# Tuning a nanobody against S-adenosylmethionine decarboxylase proenzyme

The target was a bacterial S-adenosylmethionine decarboxylase proenzyme.

Target sequence: MNKPLGRHILCEAYGCNPEVLTSRALVEAVMVDAALQAGAEIREVAFHQFSPQGVSGVVVISESHLAIHTWPEYGYAAIDVFTCGDRVDPWDACQRLLTEFGATHSTTTEIERGKFEHQPQPREQEVANPA

Starting nanobody, numbered sequentially along the chain: QVQLQESGGGLVQPGGSLRLSCAASGFTSNVLLMSWVRQAPGEGREWVSSIFIRSGFKYYDDSVKGRFTIARDNVKNTLYLLMDSLKSDDTAVYYCTTLEIDEELGRAVFVWGQGTQVTVSS

This is the structural model for those sequences.
Amino acid sequence: MNKPLGRHILCEAYGCNPEVLTSRALVEAVMVDAALQAGAEIREVAFHQFSPQGVSGVVVISESHLAIHTWPEYGYAAIDVFTCGDRVDPWDACQRLLTEFGATHSTTTEIERGKFEHQPQPREQEVANPA
Amino acid sequence: QVQLQESGGGLVQPGGSLRLSCAASGFTSNVLLMSWVRQAPGEGREWVSSIFIRSGFKYYDDSVKGRFTIARDNVKNTLYLLMDSLKSDDTAVYYCTTLEIDEELGRAVFVWGQGTQVTVSS
């Protein structure tokens, strides 16, 4: 009954081309494309290419983020799609990512975030007080 | 597999323009994206621009944004790279490439053209 604050899709992408996964340019392009096609509004993009290989990055959208880390040596990418609100379907974004990366096999898990037993009670902001 | 043939390279002065073409035959729904990749002597391959086949989304490397335009003619299956405001740093062999699903291997693979030389020199 209680609606979670967000939906978090953890996606294991297998069988991707290692040359795609090692290219910061291509990984960034795929992540941005999937986000836009899923209806997201992009706020920031940050991607880093590791030596000797592998890319880690994040696309910050108005309703949370997408993140990735690639292991080109295994043809594998660990993908996170976290959304809040109803505007962007994280499953749609995940499916677009899998297609664009050319993954041949995947597993996905949805985790609800910000789930409460009772309606959360908002608090007034307080002056921070070190414990 | 798709077959790719580039054309349109040449010698041009700084500030000049060129249009590269890449004719693709055997194009199928297995093609995920097409790209222009360049390689200068003694350098690694640099991904210049890509277009995603299903979405039409266009990616540009920061070094070419605002100067290069990627375009695709869906009827002819021809990929273009319009290159404006060329600089000496743009001198390279430019390759057309596709990323496509190889159903026998069960994974995505690149298919490469032969390349076309672009030289920017006064």

All structures and changes in binding described here were predicted, not measured.

## Trial 1: E100L and V109R

Both replacements lay in the binder's CDR3, where E100 had no lasting contact with the target and V109 only grazed target N17. The variant ranked about level with the starting design, which remained the current lead. Binder L100 was still out of contact and R109 still only grazed N17, so these side chains probably contributed little to the interface.

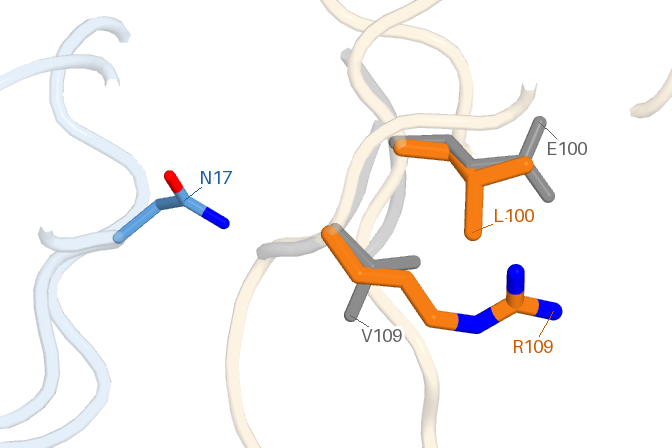
V109R and E100L are shown with target N17, with old side chains in gray, new ones in orange and the target in blue. Dashes in these pictures mark polar contacts in a single prediction; the text counts only contacts that most of the models share.

## Trial 2: K58I and L105E

Neither K58 in the binder's CDR2 nor L105 in its CDR3 touched the target consistently. With both replaced, the design ranked better and became the current lead. I58 and E105 made no steady contacts either, so the interface did not explain the gain. An effect on loop conformation or overall charge was possible, from either replacement.

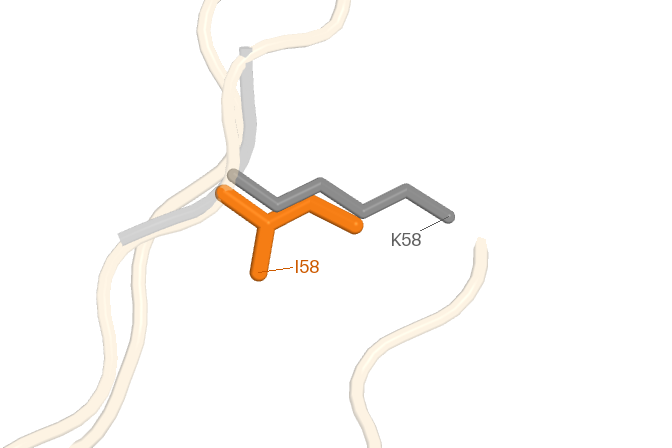
K58I is shown with no target residue near enough to draw.

## Trial 3: F52R and G106Q

In CDR2, binder F52 lay against the target's helical residues A29, V30, D33 and E100, while G106 in CDR3 brushed target T104. This pair ranked far worse than the current lead. The nanobody adopted a different pose, in which R52 formed a salt bridge with target E28 but sat near the like-charged R24. Binder Q106 made a backbone hydrogen bond to target Q37. Trading a flat ring for a flexible, charged chain probably removed packing that supported the original pose.

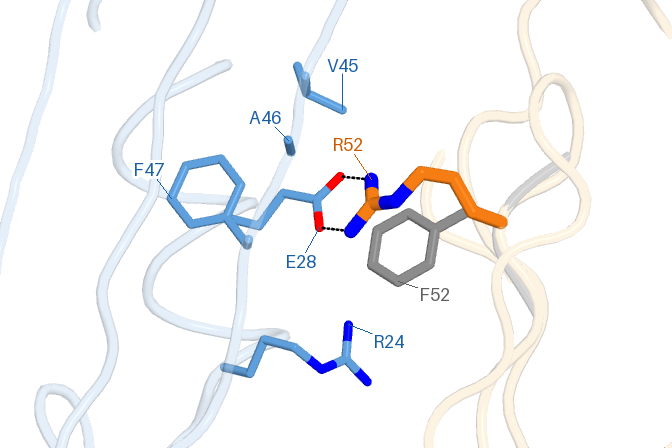
F52R is shown with target R24, E28 and V45 to F47, the old binder overlaid on the new pose.

## Trial 4: F52M, R54Y and G106N

Here the well-packed F52 was replaced along with two peripheral binder residues, R54 and G106, which skimmed target T99 and T104 respectively. The result ranked far worse. M52 kept target A29 and D33 but not V30 or E100, and Y54 and N106 hardly reached the target. Binder S55 and F57 also lost packing, despite gains at binder L33, I101 and R107. Methionine is hydrophobic, but it may have lacked the breadth of the ring.

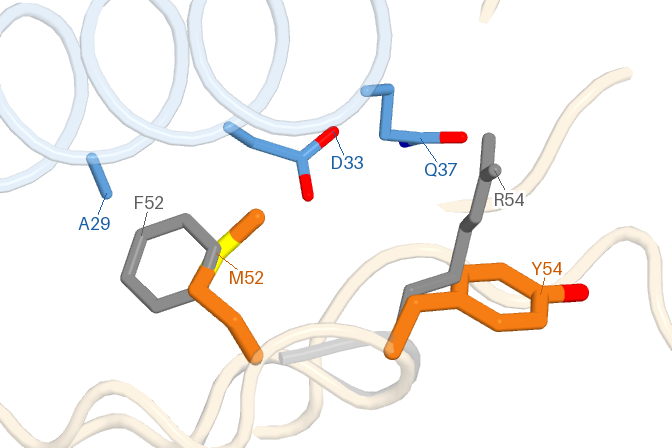
F52M and R54Y are shown with target A29, D33 and Q37, the old binder overlaid on the new pose.

## Trial 5: L99I and F110Y

These CDR3 residues shared a patch: binder L99 rested on target V20, and F110 on target N17, E19 and V20. The variant ranked far worse. It could not be placed reliably on the target, leaving no new contacts to interpret. Isoleucine branches closer to the backbone and tyrosine adds a hydroxyl, and either might have disturbed the fit around V20.

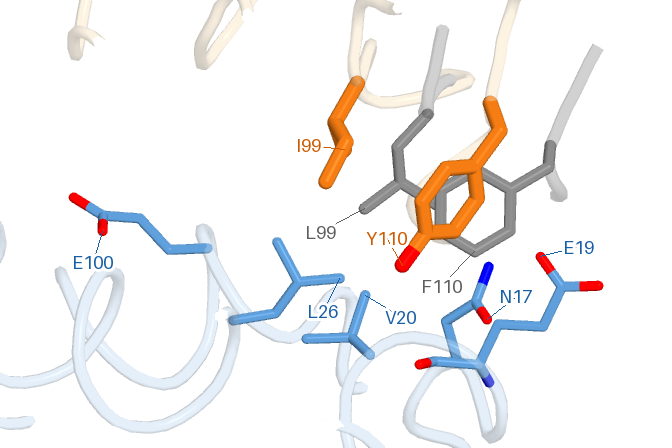
F110Y and L99I are shown with target N17, E19, V20, L26 and E100.

## Trial 6: F52L and L99I

Binder F52 spanned target A29, V30, D33 and E100, and binder L99 met target V20. Replacing them gave a design that ranked far worse. L52 reached target A29, V32 and D33, while I99 only brushed V20 and L26. The pose shifted, binder S55 lost its hydrogen bond to target D33, and binder R54 gained one to Q37 but approached the positive target R96. Like methionine, leucine missed V30 and E100, suggesting that hydrophobicity alone was not enough at position 52, although L99I may have shared the blame.

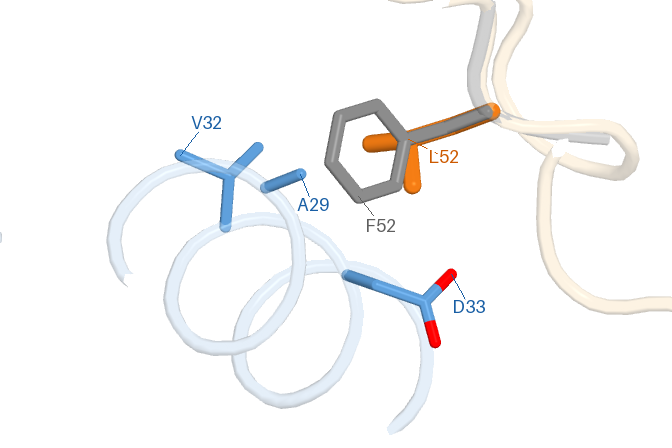
F52L is shown with target A29, V32 and D33, the old binder overlaid on the new pose.

## Trial 7: V31T and S55H

Binder V31 in CDR1 had no stable target contact, whereas S55 in CDR2 hydrogen-bonded to target D33 and leaned on Q37. The pair ranked better and was carried forward. T31 stayed out of contact, and H55 packed against target D33 and L36. Binder R54 gained a salt bridge to D33, and binder L33 and W47 picked up target L26 and E19 respectively, while binder F57 and L99 lost packing. The new charge pairing may have helped offset the lost hydrogen bond.

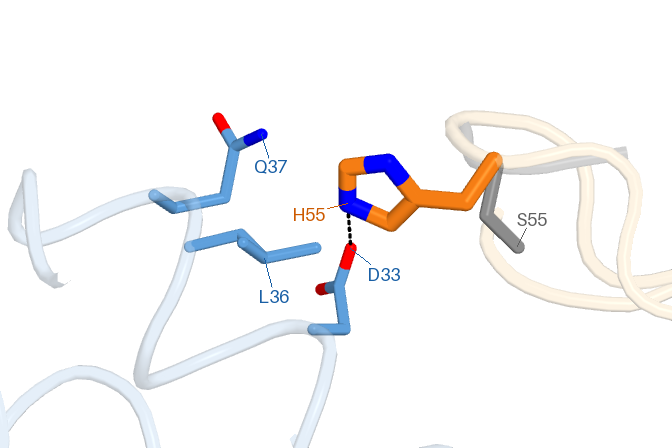
S55H is shown with target D33, L36 and Q37, the old binder overlaid on the new pose.

## Trial 8: R54G and H55S

In the current lead, binder R54 formed salt bridges with target D33 and E100 and touched Q37, while H55 lay against D33 and L36. The variant ranked far worse. S55 recovered its hydrogen bond to D33, but G54 scarcely reached Q37, and the recent gains at binder L33 and W47 disappeared. Removing arginine from beside the acidic residues was a plausible cause, and glycine may also have loosened the loop.

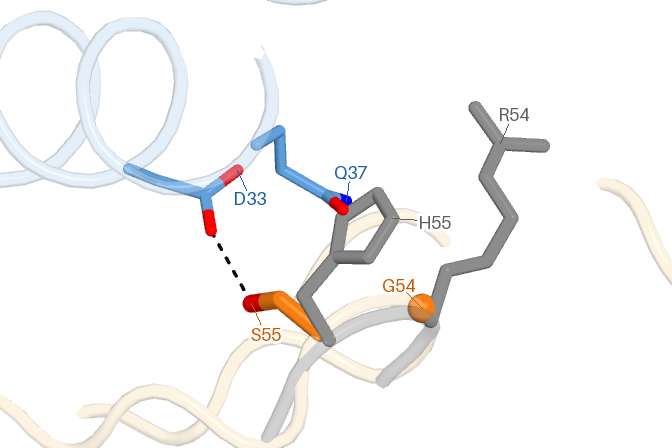
H55S and R54G are shown with target D33 and Q37, the old binder overlaid on the new pose.

## Trial 9: H55S, Y59W and A108Q

Binder H55 touched target D33 and L36, and Y59 in CDR2 touched target A25. In CDR3, A108 made backbone hydrogen bonds to target N17 and T99 and rested on target E100. This combination ranked better and became the current lead.

In a shifted pose, Q108 hydrogen-bonded to target N17 and the backbone of T99 and E100, and packed against N17 and G102. W59 covered target A25 and A29, and S55 again bonded to D33. Binder F57 regained target D33 and L36, though some packing elsewhere was lost. Glutamine's amide probably suited the exposed polar groups, and tryptophan's broad ring the small helical alanines, but neither was tested alone.

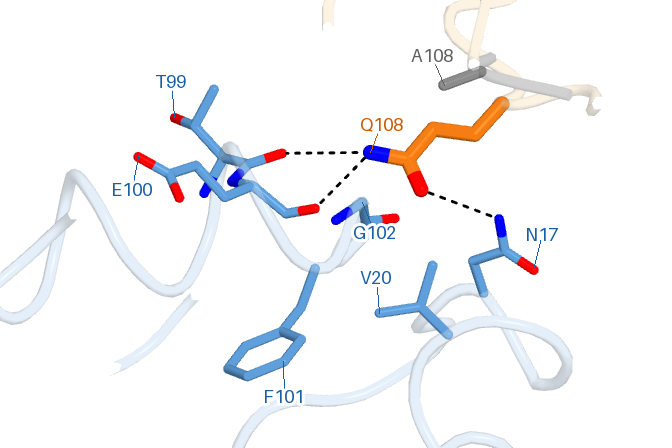
A108Q is shown with target N17, V20 and T99 to G102, the old binder overlaid on the new pose.

## Trial 10: L33I, S55Y and L99H

Binder S55 engaged target D33 and Q37, while L33 in CDR1 lightly touched target L26, and L99 grazed target N17 and V20. Together the replacements ranked far worse, and no dependable pose emerged. Tyrosine may have been too large for the site beside D33, or histidine too polar for position 99.

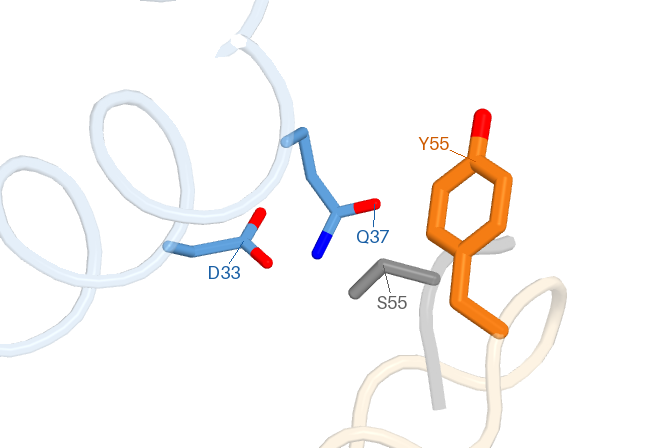
S55Y is shown with target D33 and Q37, the variant overlaid on the earlier design's pose.

## Trial 11: S50W and F110Y

Binder S50 in CDR2 just reached target L26, and F110 sat against target E19 and V20. Against the current lead, the variant ranked far worse. Its position on the target was uncertain, as in the earlier trial containing F110Y. That recurrence cast suspicion on the added hydroxyl, though a bulky tryptophan at position 50 could also have crowded the interface.

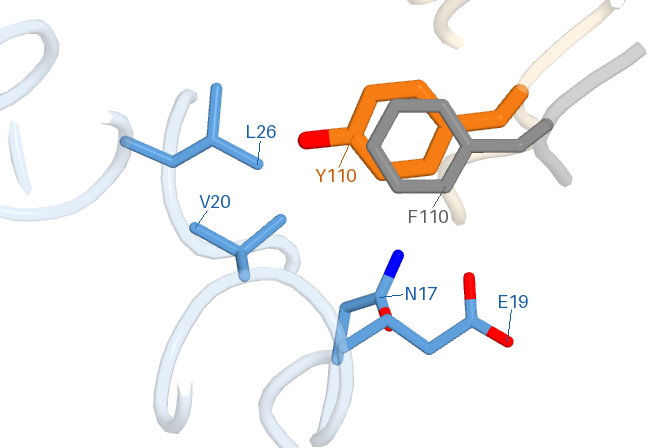
F110Y is shown with target N17, E19, V20 and L26.

## Trial 12: S55N and L99I

Binder S55 held its hydrogen bond to target D33 and its contact with Q37, while L99 only skimmed target N17 and V20. The design ranked far worse. Yet N55 kept serine's interactions, I99 still grazed V20, and binder L32 gained packing on target E100, so the contacts did not account for the drop. Every variant containing L99I had fared badly, hinting that leucine helped shape CDR3.

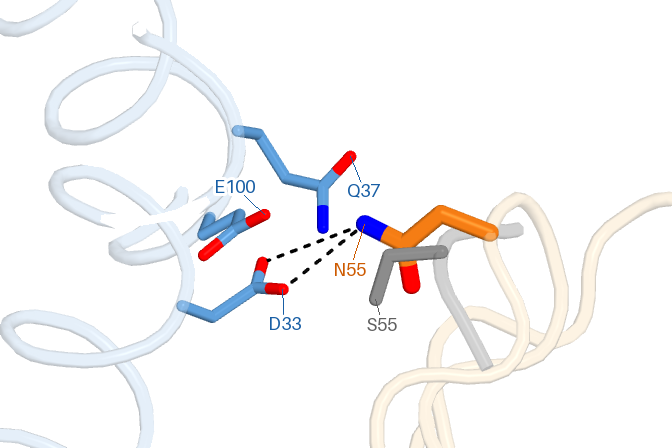
S55N is shown with target D33, Q37 and E100.

## Trial 13: W59R and Q108Y

Binder W59 covered target A25 and A29, and Q108 hydrogen-bonded to target N17 and the backbone of T99 and E100. Replacing both left the design ranking far worse, with no trustworthy pose. Arginine was probably a poor match for the nonpolar alanines, and tyrosine was unlikely to reproduce the amide's hydrogen bonds.

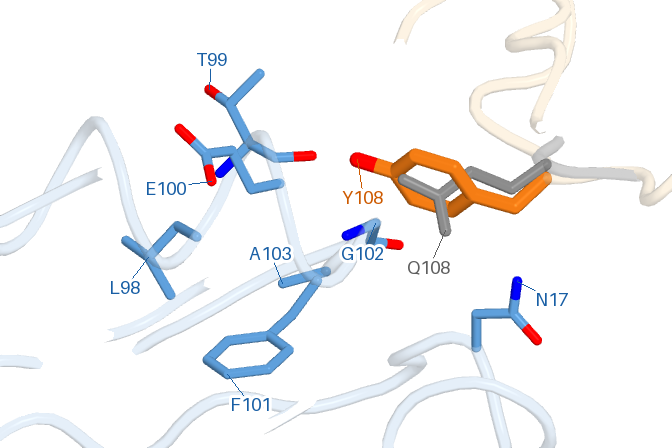
Q108Y is shown with target N17 and L98 to A103, the variant overlaid on the earlier design's pose.

## Trial 14: L33I and S50G

Binder L33 and S50 each made only glancing contact with target L26. The ranking was essentially unchanged, and the current lead was kept. Neither I33 nor G50 touched the target steadily, while binder W59 gained contact with L26. Little packing seemed to be at stake, which also made L33I a less likely cause of the drop in trial 10.

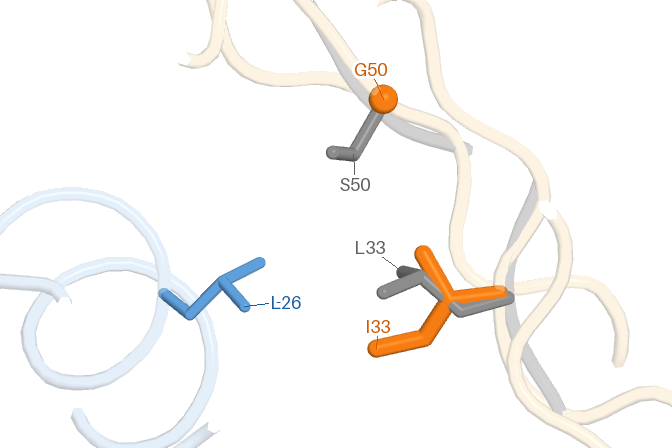
L33I and S50G are shown with target L26.

## Trial 15: S55K and W59I

Binder S55 bonded to target D33 and touched Q37, and W59 lay across target A25 and A29. This variant ranked far worse. K55 kept Q37 but formed no salt bridge with D33, despite their opposite charges, and I59 met target E28 and A29. Binder W47 and F57 lost packing, although framework R45 gained a salt bridge to target E19. Lysine was perhaps too long to take serine's place, and isoleucine too small to take tryptophan's.

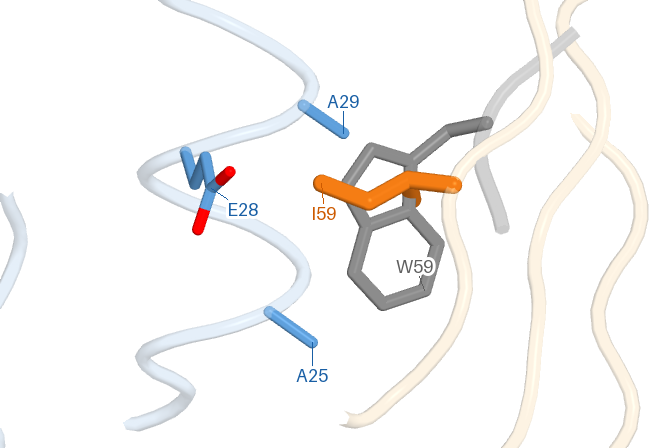
W59I is shown with target A25, E28 and A29.

## The final design

The best design came from trial 9 and carried V31T, K58I, Y59W, L105E and A108Q, with position 55 back at serine. It ranked far better than the start, and its interface was predicted with confidence.

Final sequence: QVQLQESGGGLVQPGGSLRLSCAASGFTSNTLLMSWVRQAPGEGREWVSSIFIRSGFIWYDDSVKGRFTIARDNVKNTLYLLMDSLKSDDTAVYYCTTLEIDEEEGRQVFVWGQGTQVTVSS

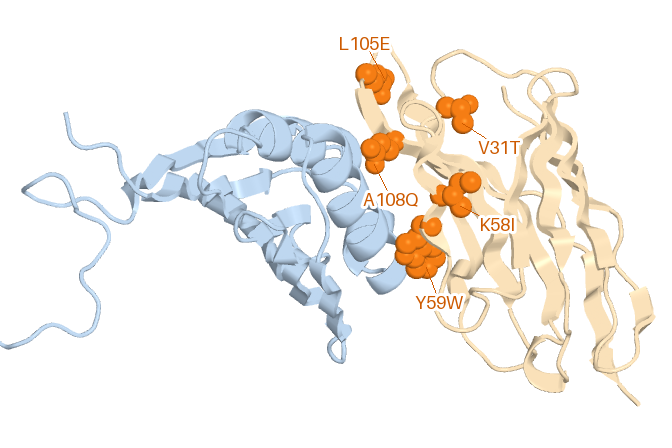
The final complex is shown with the target in pale blue, the binder in pale orange and side chains that differ from the start as orange spheres.

## What this target wants from a binder

The predictions favored aromatic side chains along the target's helical face from A25 to L36, supplied by binder F52, F57, W59 and framework W47. Binder F110 covered target E19 and V20. Polar groups completed the interface: Q108 linked target N17 to the backbone of T99 and E100, S55 hydrogen-bonded to target D33, and framework D61 paired with target R24. Histidine was also accommodated at position 55, alongside R54.

The predictions disfavored variants that gave up the rings at binder positions 52 or 59, put tyrosine at 108 or 110, put tryptophan at 50, or placed tyrosine, asparagine or lysine at 55. They also favored keeping binder R54 and L99, although neither was a main contact in the final model. Because replacements were always tested in groups, each single-position preference remained an inference.